# Reading a nanobody interface with a HicB-like antitoxin

The starting design is a nanobody lying across a strand and a neighbouring helix of its target, a bacterial HicB-like antitoxin domain-containing protein.

Target: MKIFNYNIFLRPEPEGGYTVFVPSLPGCITYGKDIAEAREMAKDAIGAYLHVLKKEGKSIPTDDQSIVASVQIKSYRGRQEQHQRVYA

Starting nanobody: QVQLVESGGGLVQAGDSLRLSCAASGLTSSTLALGWFRQAPGREREFVASIDLIVGATYGTDSVKGRFAISRDNAKNTMYLQMNSLKPEDTAVYYCAAWTRVTSTSLYRYWGQGTQVTVSS

Here is the predicted structure of the unmutated complex.
Amino acid sequence: MKIFNYNIFLRPEPEGGYTVFVPSLPGCITYGKDIAEAREMAKDAIGAYLHVLKKEGKSIPTDDQSIVASVQIKSYRGRQEQHQRVYA
Amino acid sequence: QVQLVESGGGLVQAGDSLRLSCAASGLTSSTLALGWFRQAPGREREFVASIDLIVGATYGTDSVKGRFAISRDNAKNTMYLQMNSLKPEDTAVYYCAAWTRVTSTSLYRYWGQGTQVTVSS
């Protein structure tokens, strides 16, 4: 049995629950009322997506070699409109 | 901008069928999926089903699997929800939704105004 890994994004929604999307599988979007359901819905949706790809003989993307990283960006407030006054 | 207009709701008896339509306009190549949610009075809005606009796969919740089928007519930019074997607990306002990619990891979700489905026992 071959195991494929997919990164999923869970976006909390104002009405509650999470939109689930799979960036490496465009259009693979579903929803769960909590994180546990969102994970199960993601597995089902990914399975359905991969089934269509296999049926049509298309290549199967995977996130096995993907790296997830975060960077921090300072938010600079209050002086941005004036920074280029001398410049321009 | 994406605009979504639902139709096809109404009052029916338990066991009946209904077909909901969602007319979509303003779809772009960044629109990745369409779907249906529903909201019963006093409850949170819940996901029903979605259809992938890239590969055409469909996804639905366990509570409606086997009874509801989502489909799409590409020529008309119209999505459908075929609802069979309706139960009183399917009574809700049904909302069409669309997801448009903003970045590789972010989406914007559009809503229709909803259509009422009432299933009497």

Numbering runs sequentially along each chain rather than following an antibody scheme. All structures here are models, and their binding outcomes are computed, not measured.

The binder's CDR2 loop meets target Pro26 to Ile29 and the helix bearing Ala45, Ala48 and Tyr49. CDR3 covers target Phe9, Thr19 and Phe21 and reaches Glu13 and Glu15. Framework phenylalanines rest on target Tyr31.

Each design is compared with the best design so far, which changes only when beaten. Swapped residues always belong to the binder, and the partners they touch belong to the target.

## CDR2 and CDR3 across the helix and sheet

Problem: Val55 packs against the target's Tyr49 and Val52, and Ala57 against its Ala48. What would you expect p.Val55Tyr with p.Ala57Tyr to do to binding?

Solution: Probably weaken it greatly. The model finds no reliable placement for the binder. Two large rings may be too much where the loop lies close to the helix.

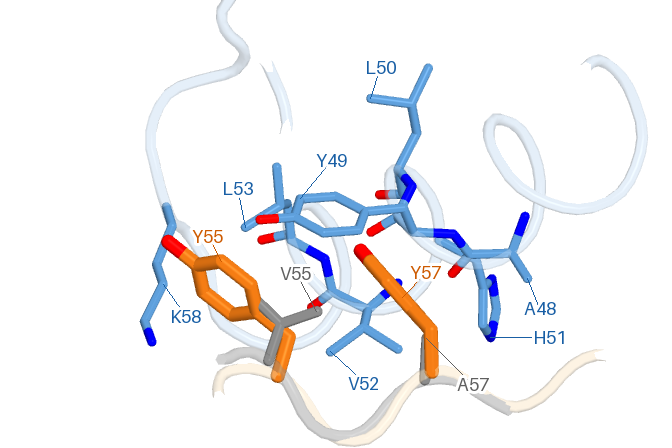
The p.Val55Tyr and p.Ala57Tyr swaps are overlaid on the earlier pose near target Ala48, Tyr49 and Val52, with old side chains gray, new ones orange and target residues blue. Only one of the repeated predictions is pictured each time, with dashes for its possible hydrogen bonds; a bond that most other predictions lack is treated as absent in the text.

Problem: Asp52 touches target Gly27 and Tyr49. Leu107 packs on target Phe21 and Ile29, its backbone hydrogen-bonding to Arg11. Do p.Asp52Tyr and p.Leu107Ile make the binder stick better?

Solution: No, predicted binding is far worse, and the docking becomes uncertain. Tyrosine may crowd the target loop, or isoleucine's branching may fit the sheet poorly.

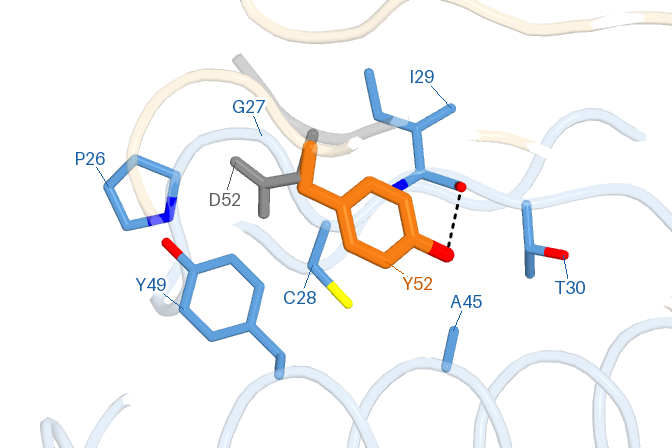
The p.Asp52Tyr swap is shown near target Gly27 and Tyr49.

Problem: Ile54 rests on target Pro26, and Trp99 on Thr19 and Ile29. Ser106 and Tyr108 only graze Phe21 and Arg11, respectively. Is the p.Ile54Tyr, p.Trp99Thr, p.Ser106Val, p.Tyr108Trp variant predicted to bind more strongly?

Solution: No, it appears to bind much more weakly, with no dependable pose. Losing the broad Trp99 ring is a plausible cause, though any of these swaps could contribute.

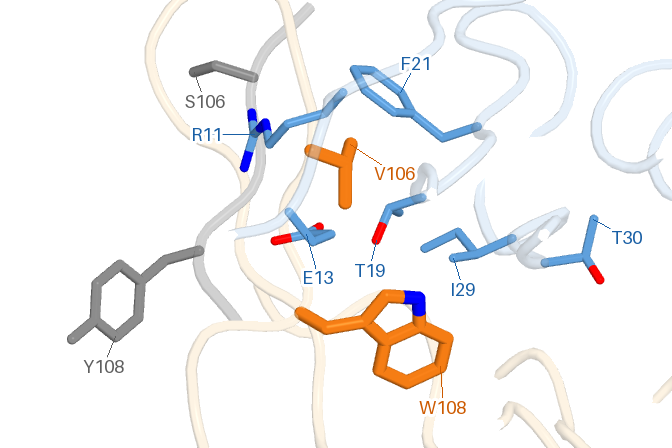
The p.Tyr108Trp and p.Ser106Val swaps are overlaid on the earlier pose near target Arg11 and Phe21.

Problem: Ile54 covers target Pro26, while Arg109 forms salt bridges with Glu13 and Glu15. Does p.Ile54Leu with p.Arg109Gln favour binding or disfavour it?

Solution: The prediction disfavours it, and the binder's position is unresolved. Neutral glutamine cannot form salt bridges, which may matter more than reshaping the hydrophobic side chain at 54.

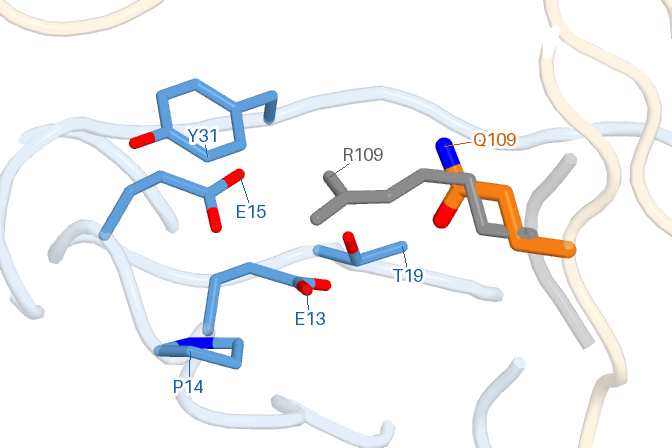
The p.Arg109Gln swap is shown near target Glu13 and Glu15.

## CDR2 along the target's loop, strand and helix

Problem: Asp52 lies against target Gly27 and Tyr49, and Tyr59 against Cys28, Ala45 and Ala48. How would you expect p.Asp52Asn with p.Tyr59Asn to affect binding?

Solution: Probably strengthen it, and this becomes the best design so far. Asn52 hydrogen-bonds to the backbone of target Pro26 and Gly27, and Asn59 to Thr30 and Asp44. Unlike aspartate, asparagine can donate hydrogen bonds to backbone carbonyls, which may explain part of the gain. Binder Asp62 also no longer sits near the like-charged target Asp44.

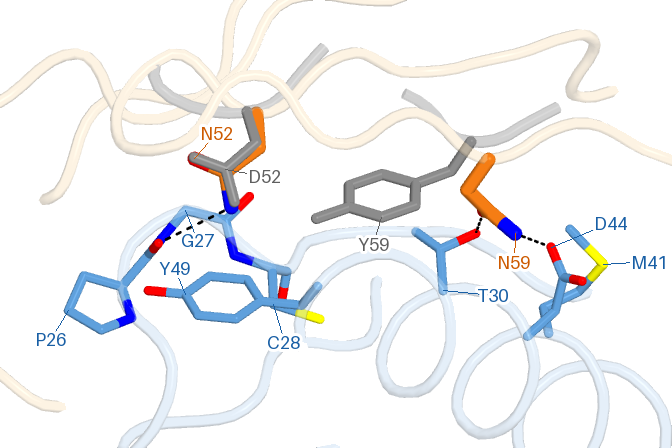
The p.Tyr59Asn and p.Asp52Asn swaps are shown with target Pro26, Gly27, Thr30 and Asp44.

Problem: Ala57 meets target Ala48, and Thr105 meets Phe9. Do p.Ala57Phe and p.Thr105Ser tighten the binder's hold?

Solution: No, modelled binding is much worse. Phe57 touches target Cys28, Ala45, Ala48 and Tyr49, but binder Ser50 and Asn59 lose their hydrogen bonds to target Ile29 and Asp44, respectively. Ser105 merely brushes Phe9 and Phe21. The ring may wedge CDR2 out of position, so more contact need not mean a better fit.

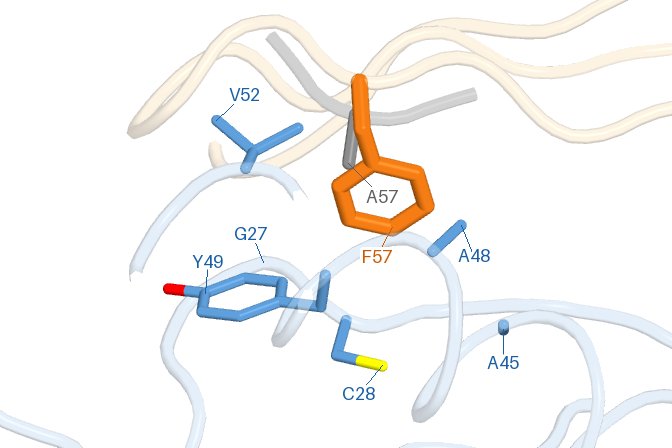
The p.Ala57Phe swap is shown against target Cys28, Ala45, Ala48 and Tyr49.

Problem: Asn52 hydrogen-bonds to the target's Pro26 and Gly27 backbone, and Ile54 packs on Pro26. Is the p.Asn52Asp, p.Ile54Thr variant predicted to bind more strongly?

Solution: No, it appears weaker. Asp52 loses those hydrogen bonds, and binder Asn59 lets go of target Asp44. Thr54 gains a bond to the Pro26 backbone, apparently too little compensation. This fits a preference for an amide at 52.

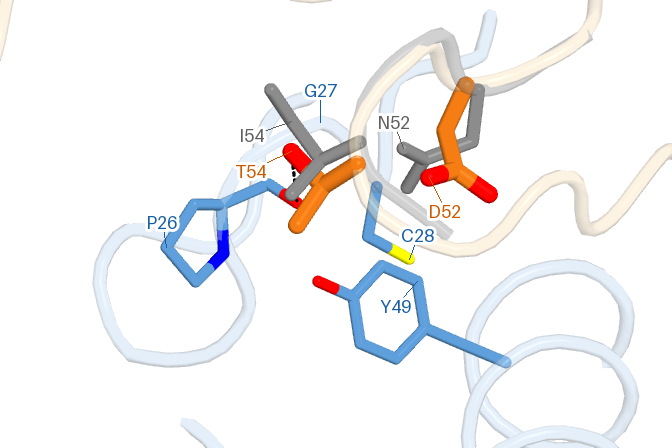
The p.Asn52Asp and p.Ile54Thr swaps are shown beside target Pro26 and Gly27.

Problem: Ile54 sits on target Pro26, and Val55 on Tyr49. Does p.Ile54Ala with p.Val55Leu favour or disfavour binding?

Solution: The model disfavours it. Leu55 extends to the target's Val52 and Leu53, but Ala54 makes no lasting contact. Uncovering Pro26 may cost more than the added packing returns.

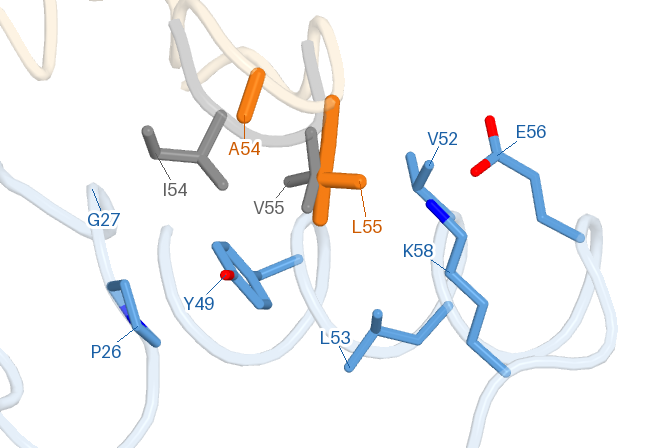
The p.Val55Leu and p.Ile54Ala swaps are shown near target Pro26, Tyr49, Val52 and Leu53.

Problem: Asn52 bonds to the backbone of target Pro26 and Gly27. Trp99 packs on Thr19 and Ile29, also hydrogen-bonding to Thr19. What should p.Asn52Leu with p.Trp99Thr do to binding?

Solution: Probably weaken it sharply. No convincing pose emerges. Leucine's side chain cannot hydrogen-bond and threonine covers little surface, so two anchors may be lost together.

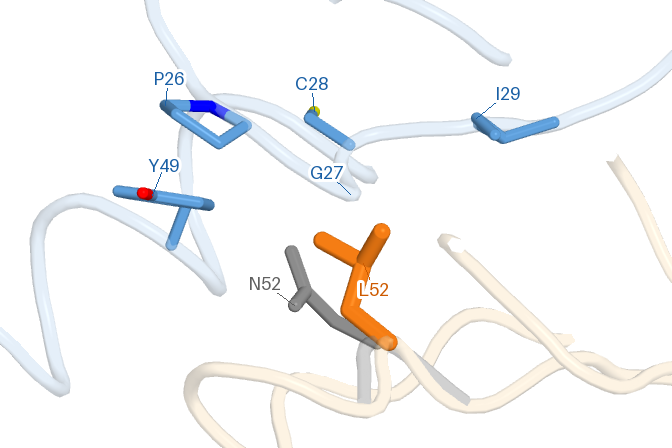
The p.Asn52Leu swap is overlaid on the earlier pose beside target Pro26 and Gly27.

Problem: Leu32 in CDR1 packs on target Ile29, while Asn59 hydrogen-bonds to Thr30 and Asp44. Do p.Leu32Val and p.Asn59Asp improve binding?

Solution: No, it is predicted to become far worse. Val32 touches target Gly27 instead of Ile29. Asp59 keeps the bond to Thr30 but not to Asp44, whose negative charge probably repels it.

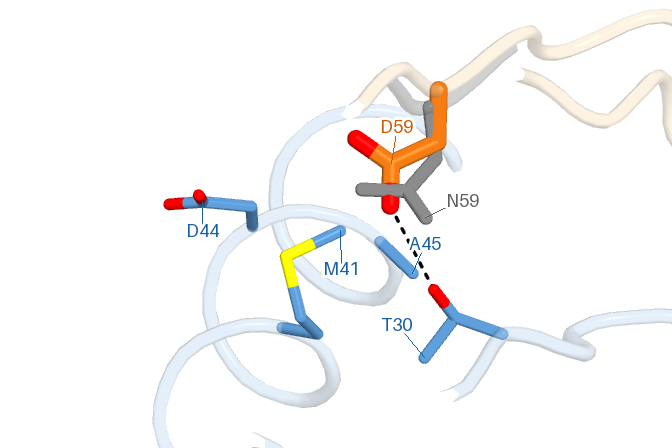
The p.Asn59Asp swap is shown near target Thr30 and Asp44.

Problem: Leu32 and Ala33 pack on target Ile29, Asn52 bonds to Pro26 and Gly27, and Ser106 skims Arg11 and Phe21. Is the p.Leu32Phe, p.Ala33Thr, p.Asn52Thr, p.Ser106Ile variant predicted to bind more strongly?

Solution: No, it appears far weaker and cannot be placed reliably. Crowding around target Ile29 and loss of the amide at binder 52 are both plausible causes.

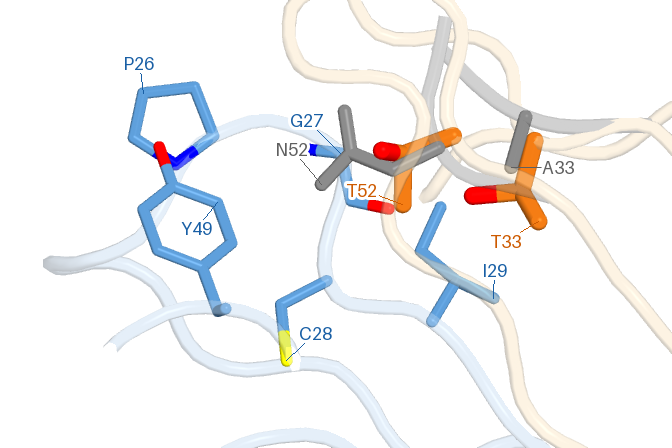
The p.Asn52Thr and p.Ala33Thr swaps are overlaid on the earlier pose near target Pro26, Gly27 and Ile29.

Problem: Asn52 and Asn59 hydrogen-bond to the target, Val55 touches its Tyr49, and Leu107 its Phe21 and Ile29. Do p.Asn52Val, p.Val55Glu, p.Asn59Ser and p.Leu107Tyr together favour binding?

Solution: They are predicted to disfavour it heavily, leaving no trustworthy pose. Both amides disappear and a charge replaces a hydrophobic contact, so blame cannot be assigned to one swap.

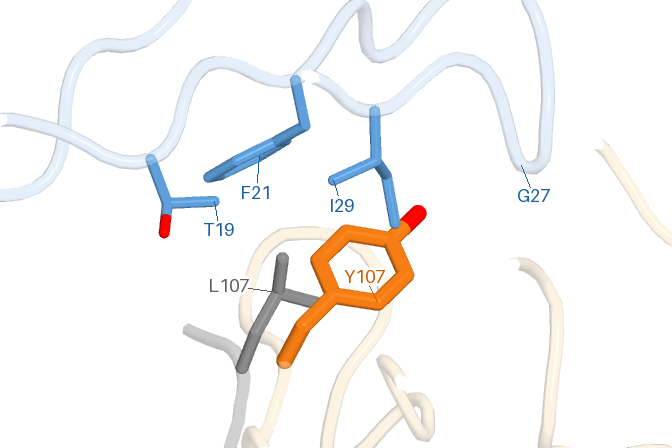
The p.Leu107Tyr swap is shown near target Thr19, Phe21 and Ile29.

Problem: Ala57 touches target Ala48, and Asn59 bonds to Thr30 and Asp44. What would you expect from p.Ala57Ile with p.Asn59Tyr?

Solution: Probably much weaker binding. Ile57 reaches the target's Ala48, Tyr49 and Val52, but Tyr59 retains only packing on Ala45. The lost hydrogen bonds may matter, and every design enlarging position 57 has fared badly.

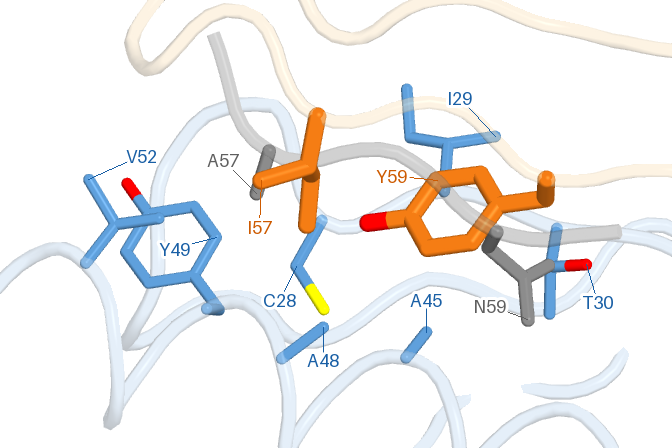
The p.Asn59Tyr and p.Ala57Ile swaps are shown near target Thr30, Ala45, Ala48 and Tyr49.

## CDR3 on the sheet and acidic loop

Problem: Thr105 packs on target Phe9, while Tyr108 has no steady partner. Do p.Thr105Leu and p.Tyr108Arg make the binder stick better?

Solution: Yes, predicted binding improves, and both swaps join the best design so far. Leu105 spans target Phe9 and Pro23, whereas Arg108 only grazes Arg11. Fuller cover of this hydrophobic patch is the likelier explanation, although neither swap is tested alone.

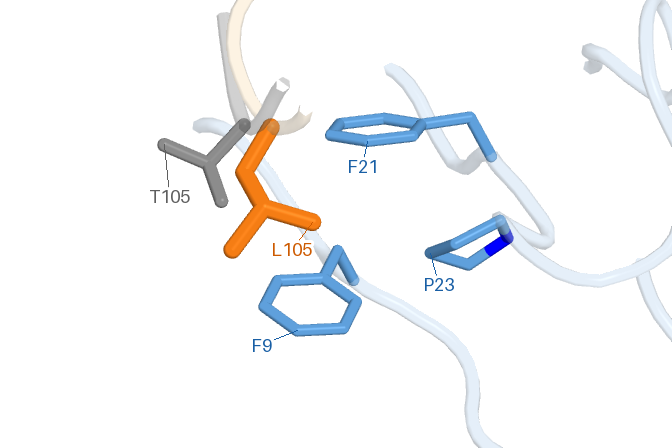
The p.Thr105Leu swap is shown with target Phe9, Phe21 and Pro23.

Problem: Thr58 brushes target Ala48, and Arg109 pairs with Glu13 and Glu15. Is the p.Thr58Gly, p.Arg109His variant predicted to bind more strongly?

Solution: No, it appears much weaker. His109 hydrogen-bonds to target Glu13 and Thr19 but forms no salt bridges, and binder Trp99 loses its bond to Thr19. Mostly neutral histidine probably suits the acidic patch poorly, while glycine may loosen CDR2.

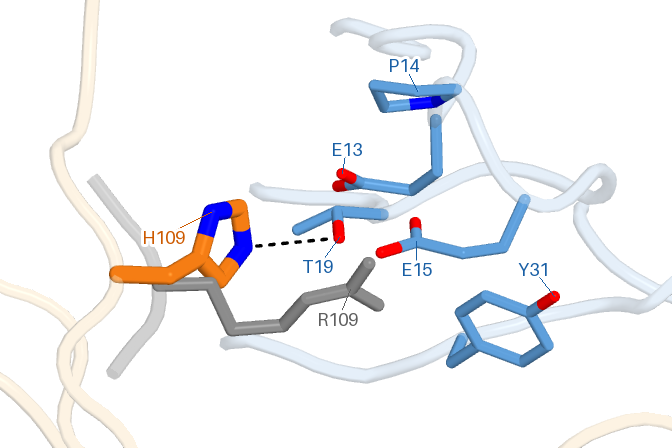
The p.Arg109His swap is shown near target Glu13, Glu15 and Thr19.

Problem: Ala33 packs on target Ile29, and Arg109 forms salt bridges with Glu13 and Glu15. Does p.Ala33Leu with p.Arg109Lys favour or disfavour binding?

Solution: The prediction strongly disfavours it. Lys109 keeps the salt bridges, and Leu33 still touches Ile29. However, binder Ser50 and Asn52 lose their bonds to the backbone of target Ile29 and Pro26, respectively. The larger Leu33 may push the surfaces apart, though lysine could also be a poorer fit.

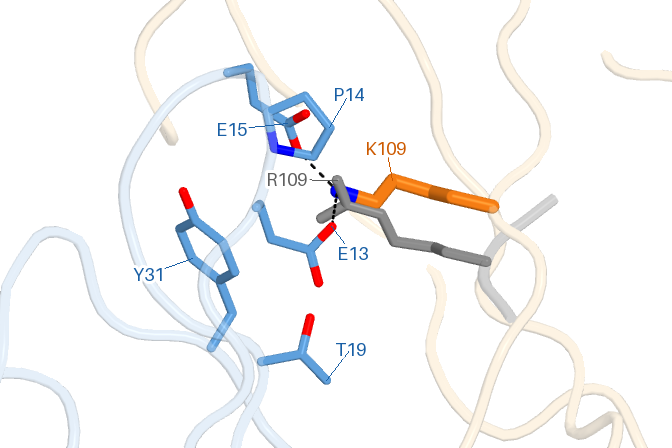
The p.Arg109Lys swap is shown near target Glu13 and Glu15.

## CDR2 and the residues behind it

Problem: Leu34 and Leu53 of the binder make no steady target contact. Val55 touches target Tyr49, and Thr58 grazes Ala48. What would you expect p.Leu34Met, p.Leu53Trp, p.Val55Ile and p.Thr58Pro to do to binding?

Solution: Probably strengthen it, so all four are kept. Ile55 packs on the target's Tyr49 and Val52. Binder Asn59 trades its bond to target Thr30 for bonds to the Gly27 and Ile29 backbone. Met34 and Trp53 still lack steady partners, and Pro58 remains marginal, so the contacts do not explain their roles. Proline may help shape the loop.

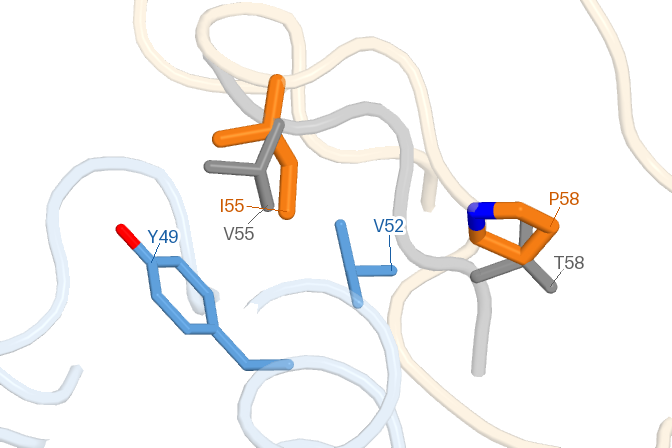
The p.Val55Ile and p.Thr58Pro swaps are shown with target Tyr49 and Val52.

## What this target wants

That design is the overall best, with a confidently modelled interface and much better predicted binding than the start. It carries p.Leu34Met, p.Asp52Asn, p.Leu53Trp, p.Val55Ile, p.Thr58Pro, p.Tyr59Asn, p.Thr105Leu and p.Tyr108Arg.

Final nanobody: QVQLVESGGGLVQAGDSLRLSCAASGLTSSTLAMGWFRQAPGREREFVASINWIIGAPNGTDSVKGRFAISRDNAKNTMYLQMNSLKPEDTAVYYCAAWTRVTSLSLRRYWGQGTQVTVSS

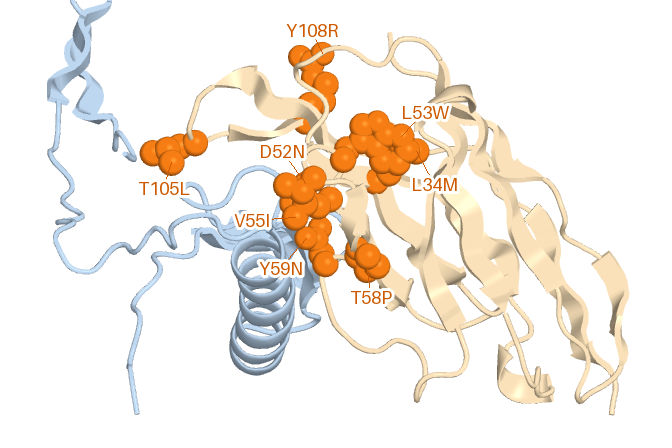
The whole final complex shows the target in pale blue, the binder in pale orange and side chains differing from the start as orange spheres.

The predictions favour small polar side chains facing the target's exposed backbone from Pro26 to Ile29: binder Ser50, Asn52 and Asn59. Binder Thr61 adds hydrogen bonding to target Asp44.

Around these, they favour well-fitted hydrophobic cover. Binder Ile54 sits on target Pro26, Ile55 on Tyr49 and Val52, Leu105 on Phe9 and Pro23, and Leu107 on Phe21. Binder Leu32, Ala33 and Trp99 gather around target Ile29, while Phe37 and Phe47 cover target Tyr31. Binder Arg109 supplies positive charge for target Glu13 and Glu15.

Because swaps always come in groups, each position's preference remains an inference. Still, the predictions argue against enlarging binder Ala33 or Ala57, shrinking Ile54 or Trp99, replacing Arg109, or putting acidic or bulky side chains at 52 and 59.